# Designing a minibinder for a Pasteurellaceae EVE domain protein

The target is an EVE domain-containing protein from Pasteurellaceae, possibly a single domain of it.

Target sequence: MKKYWWVNQSTKKGYAQNKIIWAPEKNKQGNRVPHWDSLFDANIGDEVIHYTDGYIVGISQVIGKAKKASNPYPDNLQWGINGKQLTIEYYEINPIHKEAIHLNIRKDDKSVFDKNGHVKQGYFFLIDDMLQQEIKKLLEKNNHEAL

Starting binder, 94 residues: QTAEEVEIEFLRGIRRRFPDPERLRAFFRLAASLRRQRERRASGEPASGEEAGEDAEAAAFDAELPEPDQRLARFLSFAFFDPDGELRKALRLQ

The site spans target strands bearing E47, I59, Q61, E89 and Y91, and a helical stretch that includes K136, L139, E140 and H144. All structures and effects described here are computed, not measured, and real binding may differ.

Mutations are always in the binder. Each variant is made from, and compared with, the best design so far, called the parent.

## The binder's loop and surrounding helices

Can you tell me whether binding gets worse or better with F81D?

Prediction: Much worse, most likely. In the binder's loop, F81 rests against target E140. Aspartate removes the ring and could put a negative charge beside that glutamate. The variant cannot be placed reliably on the target, so either cause is an inference.

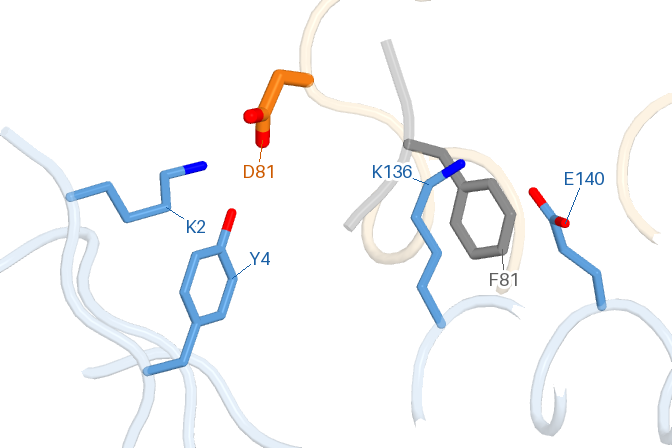
F81D overlaid on the parent's pose, with the old side chain gray, the new one orange, and target K136 and E140 blue. Here and below, any dashes link polar atoms that lie close in one sampled model; the discussion ignores those that don't recur across predictions.

Could you say whether the binder attaches better after R38E?

Prediction: No, it attaches far less well. R38, on binder helix 2, lies against target I63, hydrogen-bonds to Q61 and forms a salt bridge with E89. No dependable pose emerges with glutamate, which plausibly turns that attraction into repulsion.

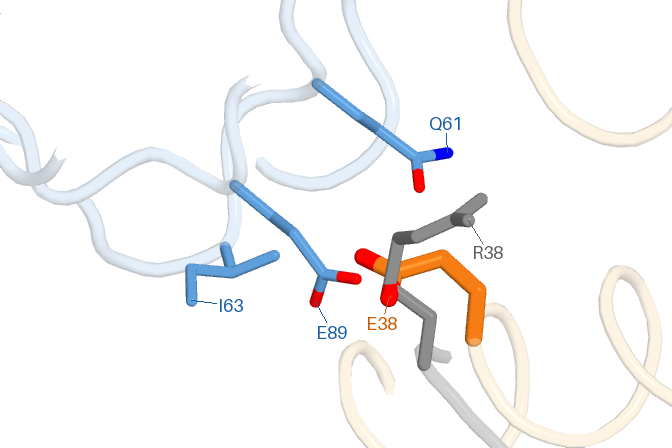
R38E overlaid on the parent's pose, with target Q61, I63 and E89.

Does F10L make the association less stable?

Prediction: Yes, it becomes less stable. F10, on binder helix 1, covers target E140, N143 and H144. Leucine loses target N143, and new contacts from binder A3 to target K137 and binder L72 to target N143 do not compensate. A flat ring may fit this surface better.

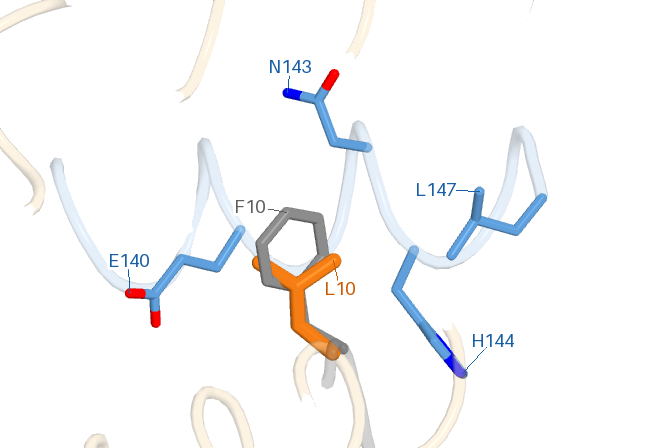
F10L beside target E140, N143 and H144.

Should I expect F78I, F80L, F81H and E86V together to boost binding?

Prediction: No, expect a steep decline. Binder F78 lies across the target strands around I59 and Y91, while binder F80 nestles among target Y4, I49 and L139. The variant's placement is uncertain. Replacing the loop's phenylalanines may cost more than is gained by removing binder E86's charge near target E140, but no single mutation can be blamed.

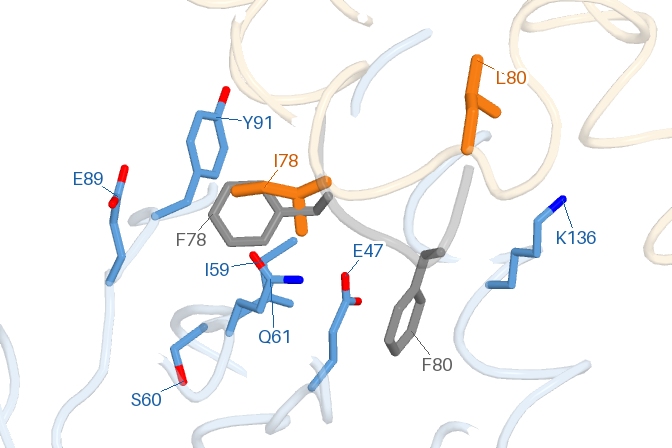
F80L and F78I overlaid on the parent's pose, with target E47, I59, Y91 and K136.

Is the R38I variant going to bind worse?

Prediction: Yes, worse. Isoleucine is hydrophobic and cannot reproduce arginine's bonds to target Q61 and E89. Its pose is unresolved, but the milder decline than with R38E suggests that losing the arginine hurts and reversing its charge hurts more.

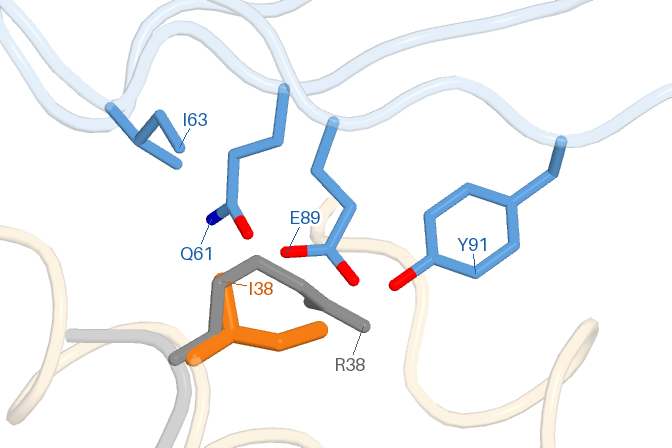
R38I with target Q61, I63 and E89.

Does binding get worse or better with E7D, I14A, R38Y and F78L?

Prediction: Worse, most likely. In the parent, E7 lies against target E140 and I14 only grazes target L147. The variant has no reliable pose. Losing binder R38's salt bridge and F78's ring are plausible causes, though their effects cannot be separated.

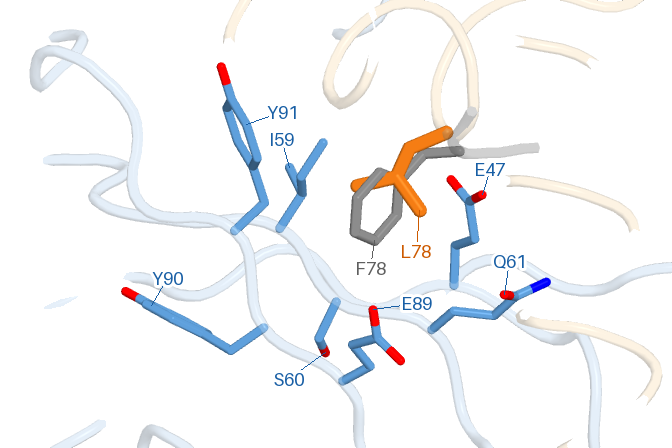
F78L overlaid on the parent's pose, with target I59, Q61 and Y91.

Does the binder attach better after F81N?

Prediction: No, far less well. Asparagine is neutral yet, like aspartate, leaves the placement uncertain. Repulsion from target E140 cannot explain both results, so the likelier cause is loss of the large hydrophobic ring.

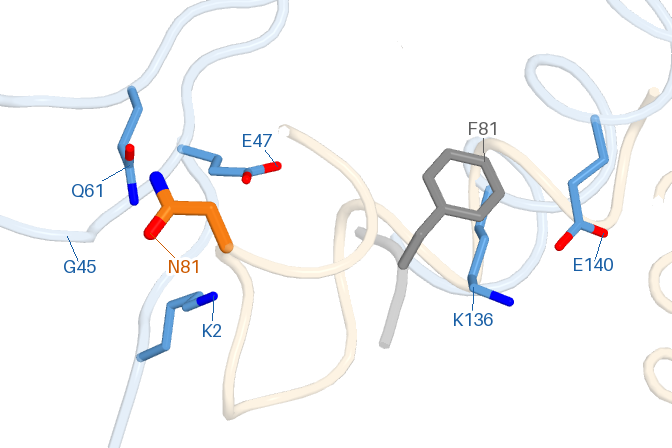
F81N overlaid on the parent's pose, with target K2, E47, K136 and E140.

## Along the target's helix and across its strands

Does G13A make the association less stable?

Prediction: No, it becomes more stable. Binder G13 scarcely reaches target H144 and L147, whereas alanine's methyl group settles against H144. That contact, and alanine's greater preference for helices, may outweigh the lost backbone hydrogen bond between binder E9 and target H144. G13A joins the parent.

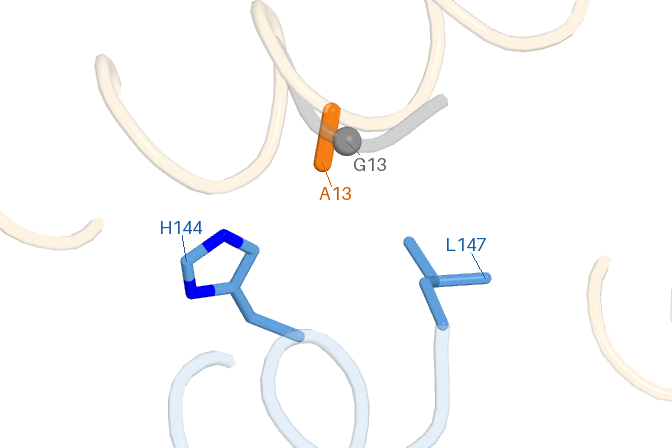
G13A beside target H144 and L147.

Should I expect a boost from R71K, F75N, A79H and F81N?

Prediction: No, expect a large decline. Binder F75 covers target I59, Y91 and L139, a patch probably ill suited to asparagine, and histidine may crowd the spot where binder A79 meets target K2 and E47. No trustworthy pose confirms this, and F81N, already harmful alone, could explain the result.

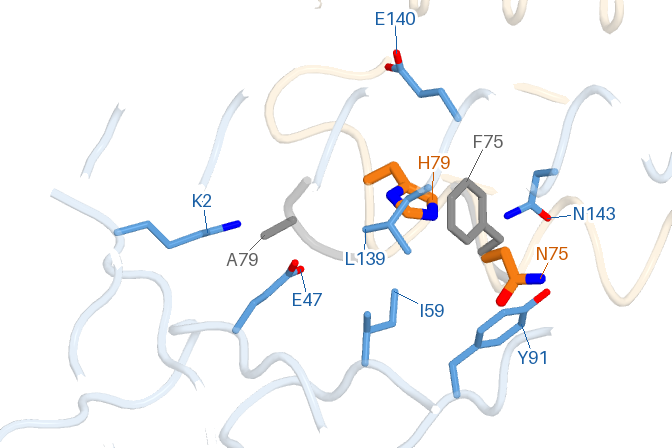
A79H and F75N overlaid on the parent's pose, with target K2, E47, I59, Y91 and L139.

Is the variant with E7R, E9A, R16K and F78Y going to bind worse?

Prediction: Yes, much worse. In this parent, E7 forms a salt bridge with target K136, which arginine cannot keep, while binder E9 and R16 merely brush target H144. Tyrosine adds a hydroxyl where binder F78 meets the target strands. Either the charge reversal or the hydroxyl might be responsible, but the pose is too uncertain to tell.

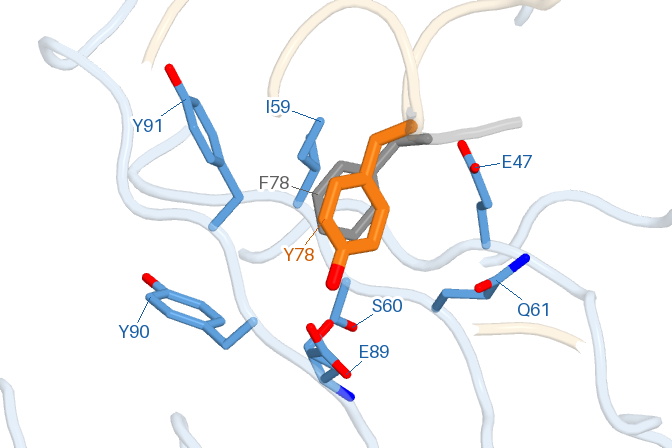
F78Y overlaid on the parent's pose, with target I59, S60, Q61 and Y91.

Can you tell me whether binding gets worse or better with E7Q, E39D, F80W and G85L?

Prediction: Much better, most likely. Binder W80 keeps phenylalanine's contacts with target Y4, I49, Q132, K136 and L139 and also reaches I135. Its side chain hydrogen-bonds to target E47, while its backbone bond moves from E47 to K136. The larger ring appears to fill this pocket more fully.

Binder Q7 gives up the salt bridge with target K136 but removes a negative charge beside target E140. Binder D39 gains a hydrogen bond to target Q61, and binder L85 makes no lasting contact. No mutation is tested alone, so none can take the credit. All four pass into the parent.

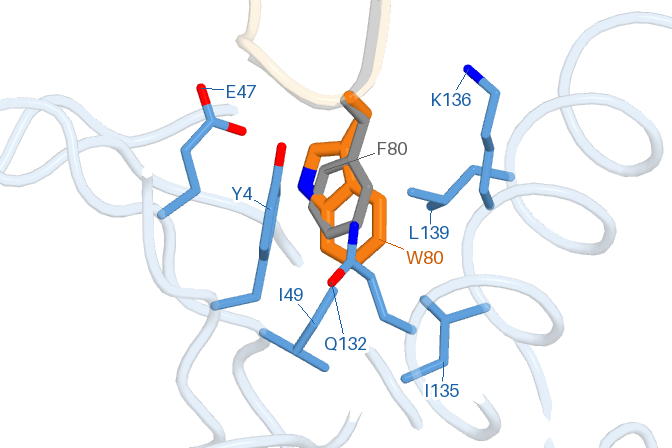
F80W among target Y4, E47, I49, I135, K136 and L139.

Could you say whether the binder attaches better after A79G?

Prediction: Yes, it attaches better. Glycine gives up alanine's packing against target K2 and E47 but keeps the backbone hydrogen bonds to target Y4 and E47, and binder F81 gains contact with target K136. However, binder R38 and D39 lose their hydrogen bonds to target Q61, and binder R35 nears the like-charged target K2. These mixed changes do not explain the gain, though glycine may let the loop bend with less strain. A79G is carried forward.

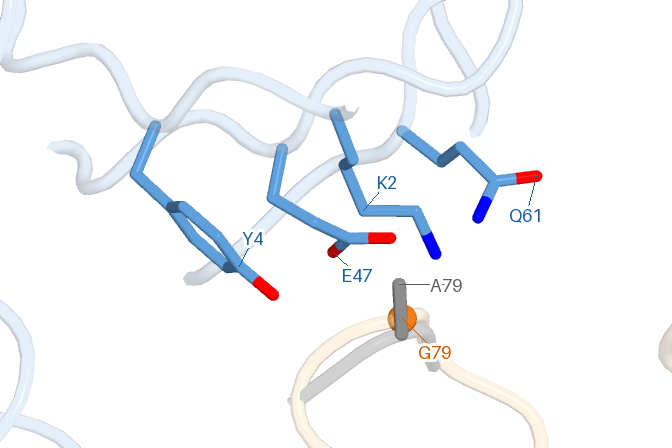
A79G with target K2, Y4 and E47.

## Binder helices 1, 2 and 4 and the loop

Does A3Y make the association less stable?

Prediction: No, stability is about the same. Binder A3 hardly meets the target, while tyrosine reaches target Q133, E134 and K137 and hydrogen-bonds to E134. Binder G79 gains a backbone bond to target K2, and binder Q1 loses one to target K137. Added contacts at this edge seem worth little, and the parent keeps A3.

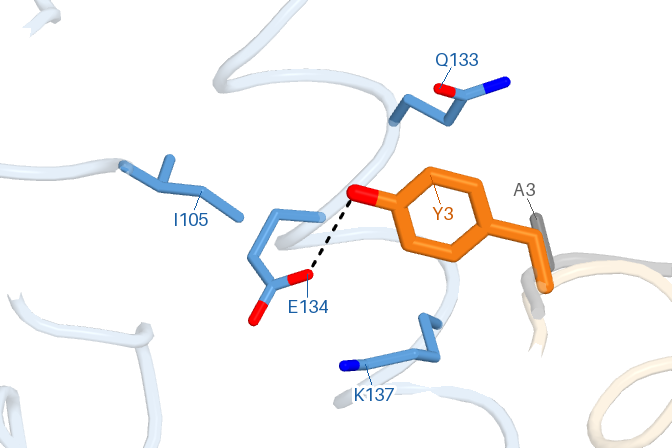
A3Y beside target Q133, E134 and K137.

Should I expect F10Y to boost binding?

Prediction: No, expect little change. Tyrosine lies against target E140 and H144, just as phenylalanine does in this parent. The ring seems to be what matters, with the hydroxyl merely tolerated. The parent keeps F10.

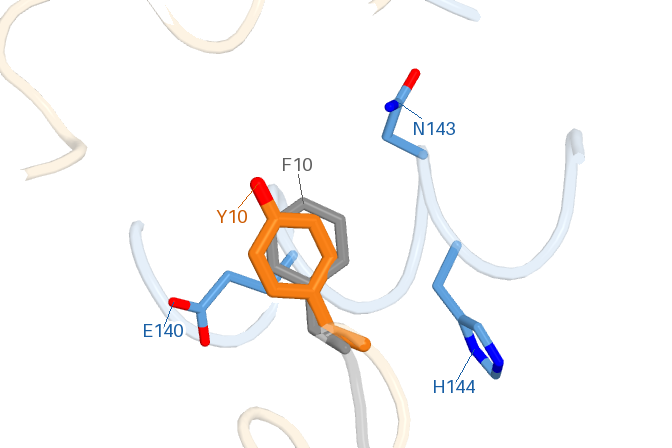
F10Y with target E140, N143 and H144.

Is the variant with A3E, R38A, F75I and F78M going to bind worse?

Prediction: Yes, far worse. Binder E3 gains a salt bridge with target K137, and binder M78 retains phenylalanine's partners. But binder A38 and I75 almost lose touch with the target, and the salt bridges from binder R38 and R41 to target E89 disappear. Together, these losses probably outweigh the new charge pair.

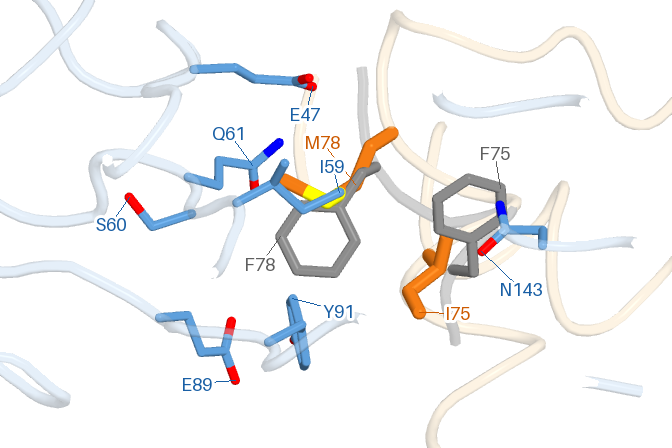
F78M and F75I with target I59, Q61, Y91 and N143.

Does binding get worse or better with F10I?

Prediction: Much worse, most likely. The ring that covers target E140 and H144 is gone, and no convincing pose remains. Isoleucine branches close to the backbone, which may suit this helix position even less than leucine does.

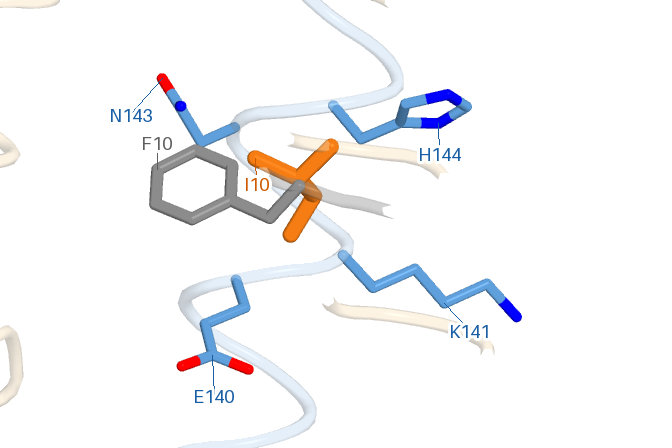
F10I with target E140, K141, N143 and H144.

Does the binder attach better after F75E?

Prediction: No, far less well. F75, on binder helix 4, sits against target I59, Y91, L139 and N143. The variant cannot be positioned with confidence, but burying a charge on this mostly hydrophobic patch is likely to be costly.

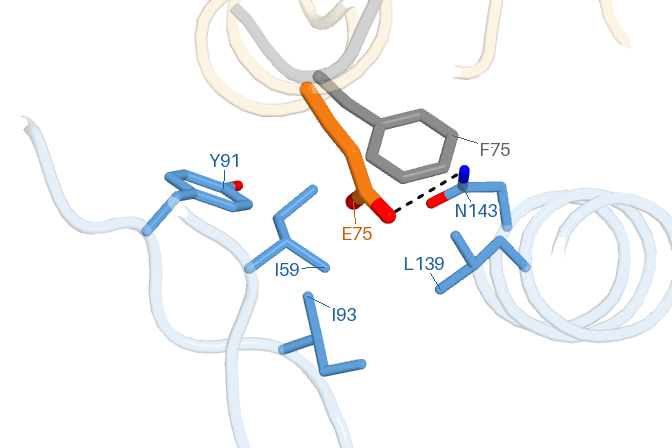
F75E with target I59, Y91, L139 and N143.

## The whole interface

The best design carries E7Q, G13A, E39D, A79G, F80W and G85L. It is predicted to bind far better than the starting binder, and its interface is modelled with confidence.

Final sequence: QTAEEVQIEFLRAIRRRFPDPERLRAFFRLAASLRRQRDRRASGEPASGEEAGEDAEAAAFDAELPEPDQRLARFLSFGWFDPDLELRKALRLQ

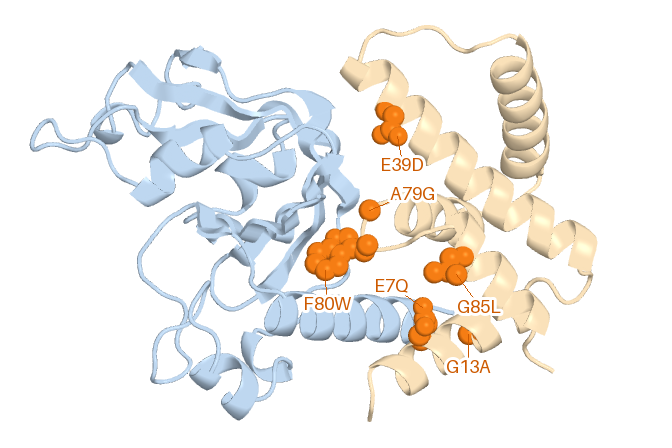
The final complex, with the target pale blue, the binder pale orange and side chains that differ from the start as orange spheres.

What does this target want from a binder?

The predictions favor an aromatic core: binder F75 on the patch around target I59 and L139, F78 across the target strands, W80 in the pocket lined by target Y4, I49 and I135, and F81 against target K136 and E140. Single mutations support F75 and F81, while the evidence for F78 and W80 comes only from combinations.

Around that core, they favor phenylalanine or tyrosine at binder position 10 and arginine at 38, paired with target E89. Small residues matter too, with alanine preferred to glycine at binder helix position 13, and glycine to alanine at loop position 79.

They disfavor small polar or acidic residues at binder position 81, glutamate at 75, leucine or isoleucine at 10, and glutamate or isoleucine at 38.